The target was the pilus assembly protein PilZ from Pseudomonas.

Target sequence: MSATSVNSPAQLDYGLDTPTGRITRSAECRIGLEQVENDPFCFAIRVPAPLPEDLEQARTLVLRVEGRRLQGTVRHSERLEDDSLRLVVEPD

Starting antibody Fv, numbered sequentially along each chain: VH: QVQLQESGPGLVKPSETLSLTCTVSGFFVLFSGWHWVRQAPGKGLEWLGVILILGNLLYNTPFTSRLTISVDTSKNQFSLKLSSVTAADTAVYYCARERRRYFDHWGQGTLVTVSS VL: EIVLTQSPDFQSVTPKEKVTITCRASQSDNSPIHWYQQKPDQSPKLLIKHTSELHSGIPSRFSGSGSGTDFTLTINSLEAEDAATYYCQQLSGNTFTFGQGTKLEIK

Predicted structure:
């Protein structure tokens, strides 16, 4: 896997807060990995539409790409003009 | 469990380039921050620089012109090159893993002596 | 650029005493401090992370506190094995900085 990648198959496990506690959802999708300009401590994940359920609400993320595992905290997410979602993640 | 081990020549001539490699096991090298820290004999710890997630680089200011940090994902290693060395660069060199701004794993350290 | 100044540089200590080491940052950006122990001829070892959080496996006699520019590492009831050099560390902006170190020796 390169330092940046486009359209890679991935498994996402993401945590979100509900009134009764934290829950985790799982999804398989294709993602892009991107560096974050002006923030060397974070990376970004681009997820094309259609989006996995509740991904915009994710607070934590475990990403598995090509047998490699990356875990972190979602700092910000943004729906883009093409309906993809960009999540900025700080690794644990 | 994550382990780090430094390797490289222990003796370097003045004006040449100091080169060290840190071999990482138990964790993929692109998915964390990997630092070089040195300690001159009898002195304290001095941060040199880091290669962060996806290859982002930060160098401590005094070393910006002489220091290069790189990664080899096929060997799960990261490396340091320090050019134009002098006797002031004699030190024990450590590699270390960063986790949310602190260093939770360190190599054993390797002494590099700069001498004619 | 930030400077971390530790006090004292050196202290000769008696077992079972309470020992306090301070770390002062030259300016505050609300960043936490982390503490490391280094014994002779060994690599540094993480003791306290995020100012006051004890790292896994570290004895409870170690504690950390502080905020702003003033931080402390406390050893309650010192043990002989605690003779070592202690360093504080902070990330401020994009620079990782260590204090100059505090050496503790047993009387």
């Amino acid at each position: 896997m390169s330092a940046t990648s486009v359209n890679s198959p991935a498994q996402l496990d993401y945590g979100l807060d509900t009134p009764t506690g934290r829950i985790t959802r799982s999804a398989e999708c294709r993602i892009g990995l991107e560096q974050v300009e002006n923030d060397p401590f974070c990376f970004a994940i681009r997820v094309p539409a259609p989006l996995p359920e509740d991904l915009e609400q994710a607070r934590t993320l475990v990403l598995r790409v090509e047998g490699r595992r990356l875990q972190g905290t979602v700092r910000h997410s943004e729906r883009l003009e093409d309906d993809s979602l960009r999540l900025v993640v700080e690794p644990d | 469990q994550v382990q780090l081990q430094e390797s490289g020549p222990g003796l370097v001539k003045p004006s040449e380039t100091l080169s060290l490699t840190c071999t990482v096991s138990g964790f993929f090298v692109l998915f964390s921050g990997w630092h070089w820290v040195r300690q001159a004999p009898g002195k304290g710890l001095e941060w040199l620089g880091v290669i962060l997630i996806l290859g982002n680089l930060l160098y401590n200011t005094p070393f910006t012109s002489r220091l290069t940090i790189s990664v080899d994902t096929s060997k799960n290693q990261f490396s340091l090159k320090l050019s134009s060395v002098t006797a002031a660069d004699t030190a024990v060199y450590y590699c270390a893993r960063e986790r949310r701004r602190y260093f939770d794993h360190w190599g054993q350290g390797t002494l590099v002596t700069v001498s004619s | 650029e930030i400077v971390l100044t530790q006090s004292p540089d050196f202290q000769s200590v008696t077992p079972k005493e309470k020992v306090t080491i301070t770390c002062r940052a030259s300016q505050s950006d609300n960043s936490p401090i982390h503490w490391y122990q280094q014994k002779p001829d060994q690599s540094p070892k993480l003791l306290i992370k995020h100012t006051s959080e004890l790292h896994s496996g570290i004895p409870s006699r170690f504690s950390g506190s502080g905020s702003g520019t003033d931080f402390t590492l406390t050893i309650n009831s010192l043990e002989a094995e605690d003779a070592a050099t202690y360093y504080c560390q902070q990330l401020s902006g994009n620079t990782f900085t260590f204090g100059q170190g505090t050496k503790l020796e047993i009387k």

All structures and binding outcomes described here came from computational prediction, and none was measured.

## Round 1

H:F31W, in CDR-H1, left predicted affinity about the same (H: and L: mark the antibody's heavy and light chains; target residues have no prefix). Phenylalanine had rested against M1, R68, R69 and L70, whereas tryptophan met L33, V65 and L70, and H:R99 lost its hydrogen bond to the D92 backbone. Gains and losses may have cancelled, and the starting design remained the current lead.

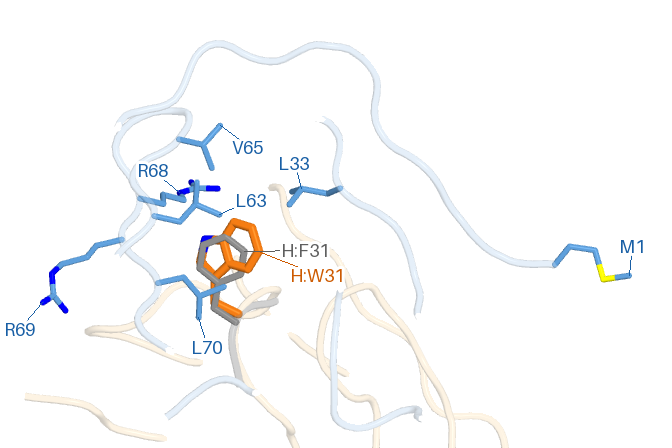
H:F31W with the old side chain in gray, the new one in orange, and target residues including M1, L33, V65, R68 and L70 in blue. Only one of the repeated predictions is pictured each time, with dashes for its possible hydrogen bonds; only those that persist from model to model count as bonds in the text.

## Round 2

H:F28D/H:L54Q was predicted to bind far worse. In CDR-H1, H:D28 replaced an aromatic contact with R68 by a salt bridge. In CDR-H2, H:Q54 retained the F43 contact and backbone hydrogen bond to Q35 but no longer reached A3 or E34. A polar amide may suit the surroundings of F43 poorly, although neither substitution was tested alone.

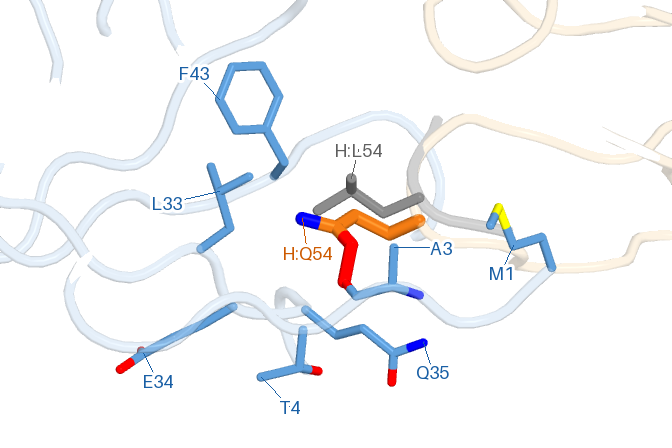
H:L54Q beside A3, E34, Q35 and F43.

## Round 3

Predicted affinity was much lower with H:L54R. Leucine had lain against A3, E34 and F43, while arginine could not be placed reliably, leaving its contacts unknown. With round 2, this suggested a preference for a nonpolar side chain here.

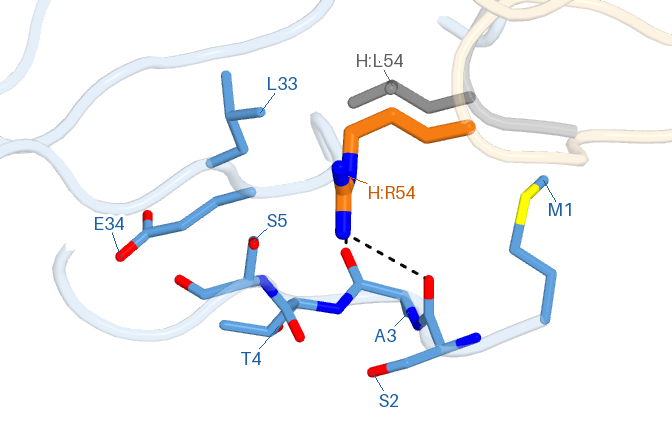
H:L54R with M1, A3, L33 and E34.

## Round 4

The predicted effect of H:R99F, in CDR-H3, was negative. Phenylalanine still touched D92 but lacked arginine's hydrogen bond to its backbone. An aromatic ring was probably a poor partner for the target's acidic C-terminal residue.

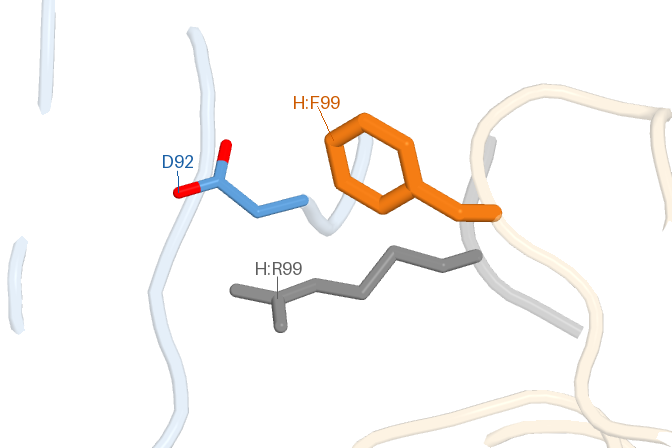
H:R99F next to D92.

## Round 5

H:F31D/H:R99N was predicted to bind better and became the current lead. H:D31 gave up M1 but stayed against the R68–L70 strand, adding a salt bridge to R68 and a hydrogen bond to the R69 backbone. Nearby, the H:L30 backbone gained a hydrogen bond to R68, while H:N99 only grazed D92. An acid on this basic strand was a plausible source of the gain, but the two substitutions were not separated.

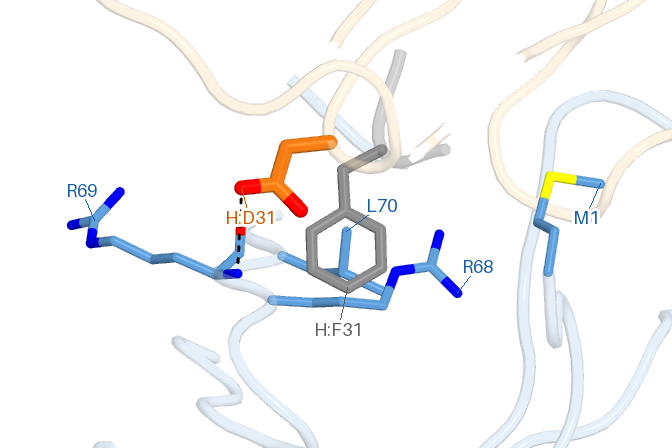
H:F31D alongside M1, R68, R69 and L70.

## Round 6

By the model, H:I53L/H:R101E was less likely to bind than the current lead. In CDR-H2, H:L53 kept the P91 contact and backbone hydrogen bond to R68 but lost F43 and L70. In CDR-H3, charge reversal removed the salt bridge to E90 and left H:E101 without a stable partner. Either the poorer hydrophobic fit or the lost charge pairing could have been responsible.

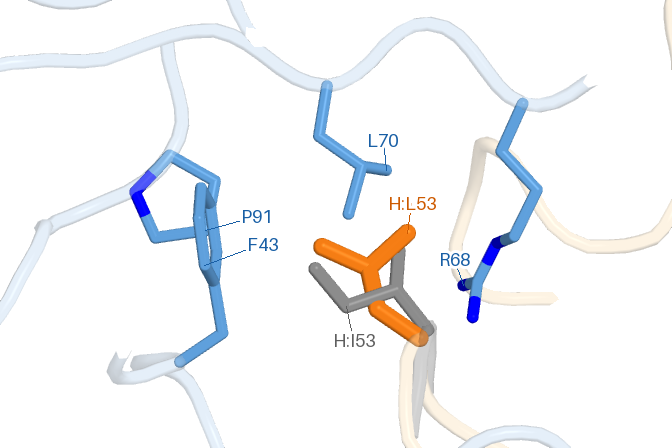
H:I53L among F43, R68, L70 and P91.

## Round 7

H:N56Y/L:F96Y was predicted to bind more weakly. H:Y56, in CDR-H2, leaned on Q35 and P40 without asparagine's hydrogen bonds to them, while L:Y96, in CDR-L3, preserved the F41 contact. The missing bonds may have mattered, though a cost from the new light-chain hydroxyl could not be excluded.

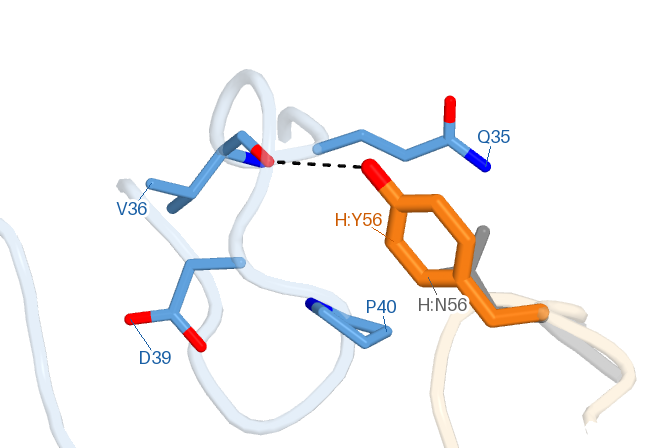
H:N56Y near Q35, V36, D39 and P40.

## Round 8

H:G55N made little difference to predicted binding. Asparagine firmed up a marginal contact between CDR-H2 and A3, but H:R100 lost its salt bridge to D92, perhaps offsetting any benefit. The substitution was not kept.

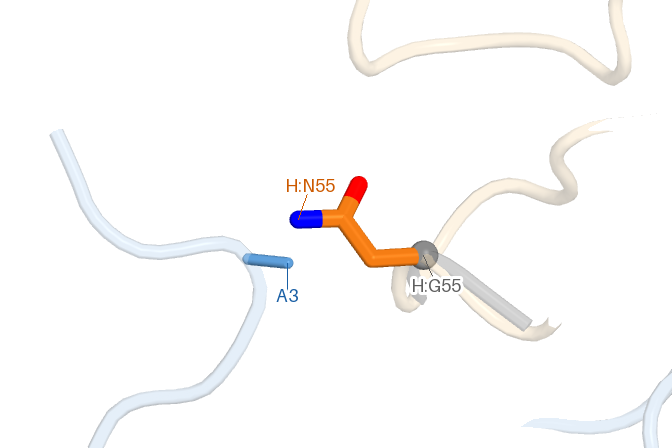
H:G55N beside A3.

## Round 9

With H:E98Q, predicted affinity was higher, and this variant became the current lead. The CDR-H3 residue only brushed F41 before, and F41 and D92 afterwards. The contacts did not explain the gain: the H:D31 salt bridge to R68, the H:N56 hydrogen bond to P40 and the H:R101 contact with F41 all disappeared. Removing a negative charge near the acidic C-terminus may have helped.

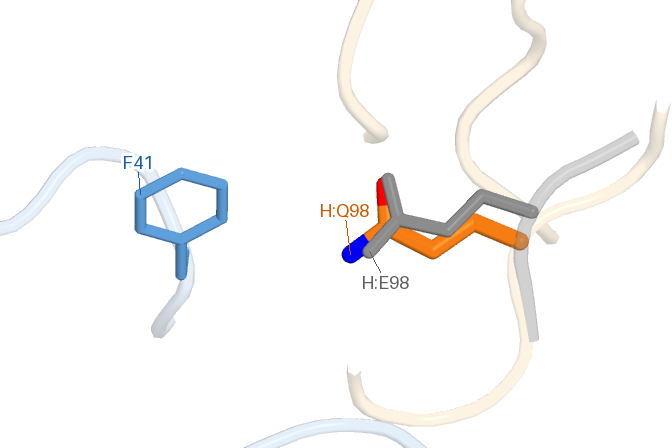
H:E98Q with F41.

## Round 10

H:F28Y was predicted to bind about as well as the current lead and was not carried forward. The ring stayed against R68 but left G67, and H:L54 regained A3. The added hydroxyl formed no hydrogen bond to the target and appeared merely tolerated.

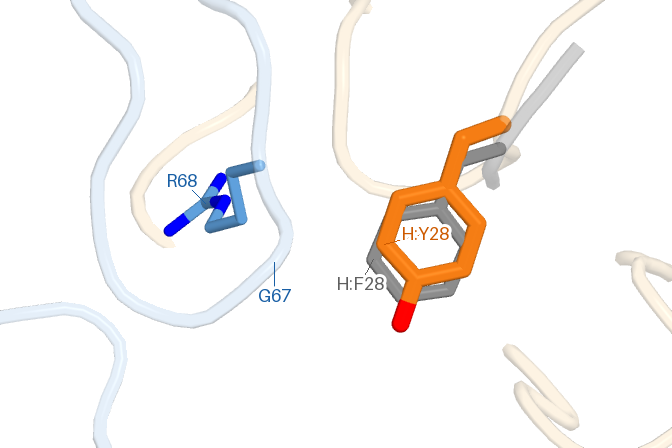
H:F28Y next to G67 and R68.

## Round 11

The predicted effect of H:L30E/H:R100H was neutral, so the current lead stood. H:E30, in CDR-H1, shifted its packing from R68 to M1 while keeping the backbone hydrogen bond to R68. In CDR-H3, where arginine had simply rested on D92, H:H100 hydrogen-bonded to E90, D92 and the P91 backbone, and H:R101 gained a salt bridge to D39. Reduced packing around R68 may have balanced these polar gains.

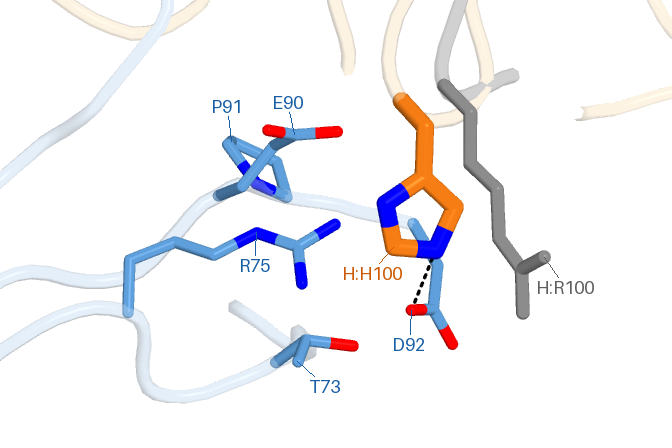
H:R100H with R75, E90, P91 and D92.

## Round 12

H:D31H was predicted to bind far more weakly. Histidine preserved the hydrogen bond to the R69 backbone but lost R68 and L70, and neither H:F28 nor H:L30 still lay against R68. Aspartate thus seemed to help seat the surrounding loop on the basic strand.

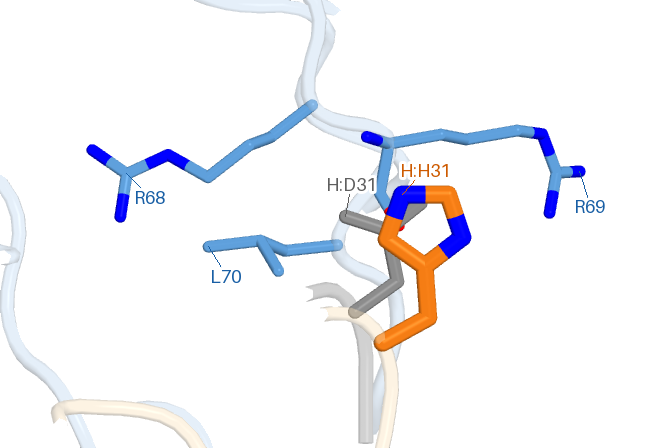
H:D31H beside R68, R69 and L70.

## Round 13

Predicted affinity was lower for H:I53E/H:G55Y. H:E53 lost F43 and L70, as leucine had in round 6. H:Y55 reached A3 and hydrogen-bonded to the M1 backbone, but H:N56 lost its bond to Q35 and H:R100 came close to the like-charged R75. A carboxylate at a hydrophobic site was a likely liability, though its effect was not isolated.

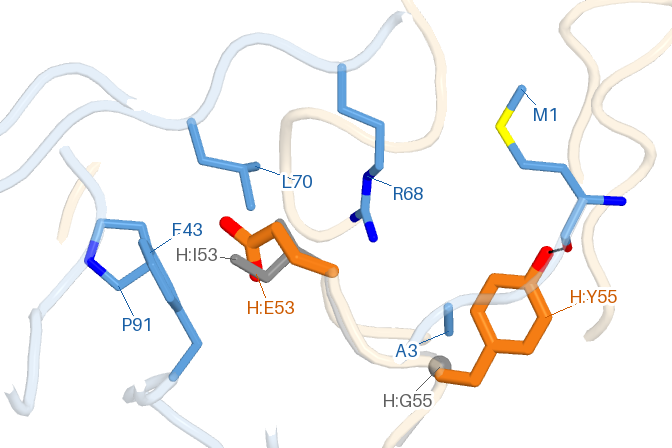
H:I53E/H:G55Y with M1, A3, F43, L70 and P91.

## Round 14

H:G33N, in CDR-H1, was predicted to bind more tightly and became the current lead. Glycine had made no consistent contact, and asparagine only skimmed F41. Elsewhere, H:R97 gained a hydrogen bond to the D92 backbone, H:R100 moved from D92 to E90, H:L54 reached A3 and H:N56 came away from P40. The benefit was therefore probably indirect, through repositioning of neighboring loops.

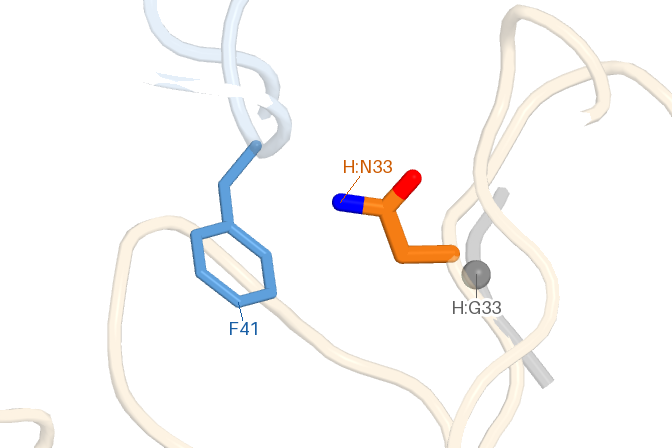
H:G33N near F41.

## Round 15

H:R100Q left predicted affinity essentially unchanged and was not retained. Glutamine kept the E90 contact and the main-chain hydrogen bond with P91. It gave up the salt bridge to E90 but also removed a positive charge near R75, changes that may have cancelled.

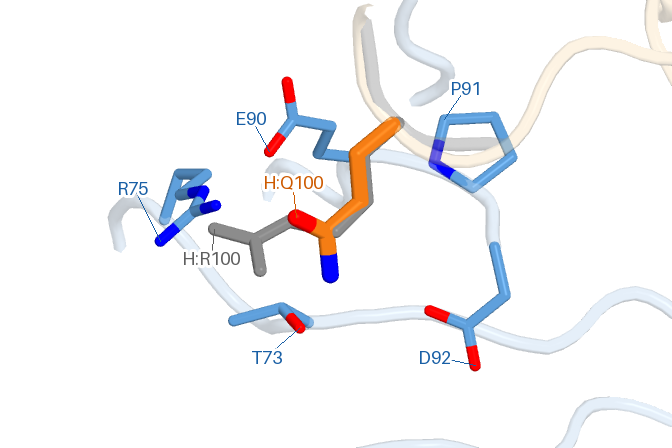
H:R100Q among R75, E90, P91 and D92.

## Round 16

The model found H:D31G less likely to bind. Glycine made only faint contact with R69 and L70, losing R68 and the hydrogen bond to the R69 backbone, while H:R101 no longer lay against E90. This pointed to a contribution from the aspartate side chain itself.

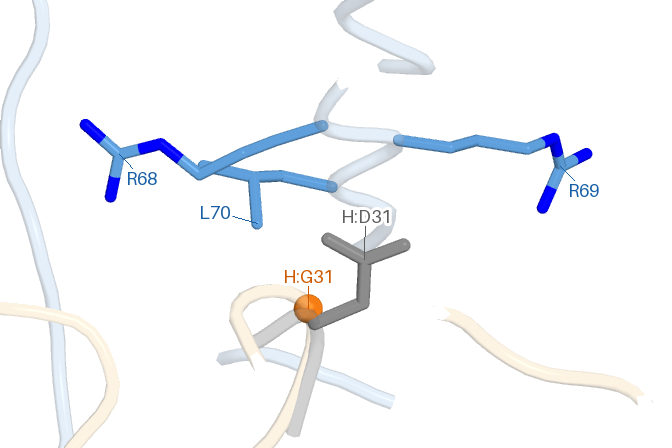
H:D31G alongside R68, R69 and L70.

## Round 17

H:D31L/H:N56Y had a strongly negative predicted effect. H:L31 covered R68, R69 and L70 as aspartate had, but without the hydrogen bond to R69. H:Y56 this time kept a hydrogen bond to Q35, while H:L54 lost L33 and H:R100 lost its salt bridge to E90. Packing alone may not have replaced aspartate's polar interactions, although the tyrosine could have shared the cost.

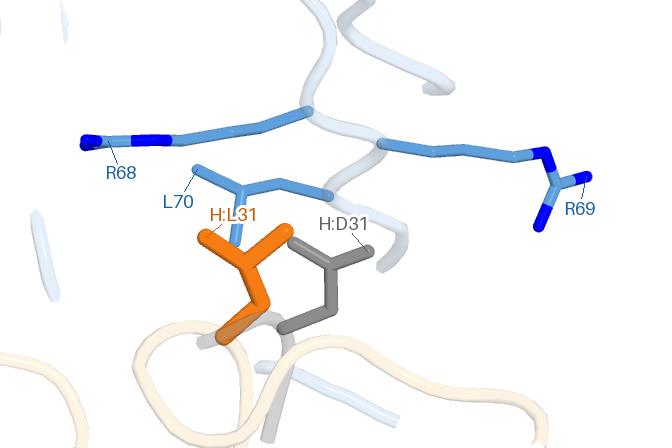
H:D31L with R68, R69 and L70.

## Round 18

H:D31Y/H:R100W was predicted to bind much worse. H:Y31 lost L70 and the hydrogen bond to R69, and H:W100 touched E90 without the salt bridge or the main-chain bond to P91. Hydrogen bonds from H:L30 to R68 and from H:R97 to D92 also vanished. The bulky rings may have displaced both loops, but their separate effects were unresolved.

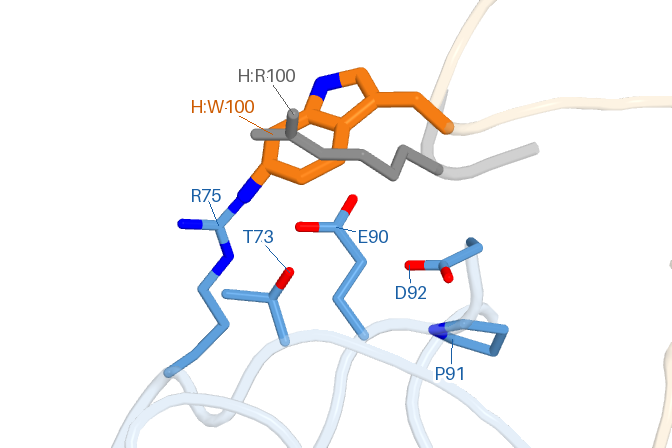
H:R100W beside R75, E90, P91 and D92.

## Final design and target preferences

The best design was that of round 14, which carried H:F31D/H:G33N/H:E98Q/H:R99N. It was predicted to bind far better than the starting Fv, and its interface was modelled with confidence.

Final sequence: VH: QVQLQESGPGLVKPSETLSLTCTVSGFFVLDSNWHWVRQAPGKGLEWLGVILILGNLLYNTPFTSRLTISVDTSKNQFSLKLSSVTAADTAVYYCARQNRRYFDHWGQGTLVTVSS VL: EIVLTQSPDFQSVTPKEKVTITCRASQSDNSPIHWYQQKPDQSPKLLIKHTSELHSGIPSRFSGSGSGTDFTLTINSLEAEDAATYYCQQLSGNTFTFGQGTKLEIK

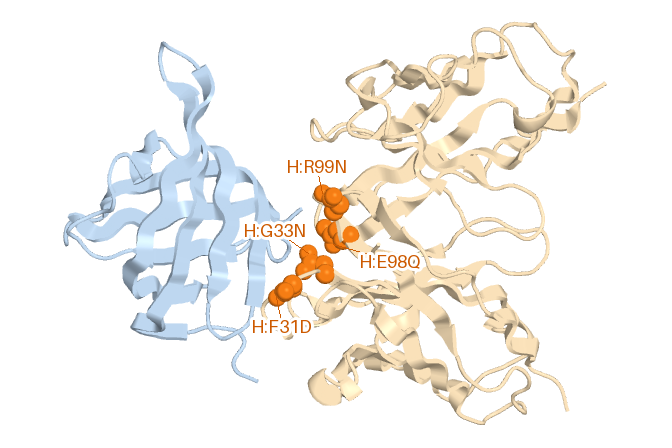
The final complex, with the target in pale blue, the binder in pale orange and side chains that differ from the start as orange spheres.

The predictions favored aspartate at H:31, a short, acidic hydrogen-bond acceptor against the R68–L70 strand. Histidine and glycine were worse there, as were paired substitutions containing leucine or tyrosine. In CDR-H2, they favored aliphatic side chains, with H:I53 against L70 and P91 and H:L54 against A3, L33 and F43, alongside a hydrogen bond from H:N56 to Q35. H:L52, H:L58, L:L91, L:N94 and L:F96 covered the P40–F41 loop, though none was varied alone.

Near the acidic C-terminus, the favored design had H:R101 paired with D39 and E90, H:R97 bonded to the D92 backbone, and neutral amides at H:98 and H:99, while H:100 tolerated other polar residues. Asparagine at H:33 helped despite little direct contact. The predictions argued against phenylalanine at H:99 and arginine at H:54 and, less certainly because they were tested in pairs, against glutamine at H:54, replacement of H:I53, tyrosine at H:56, tryptophan at H:100 and an acid at H:101.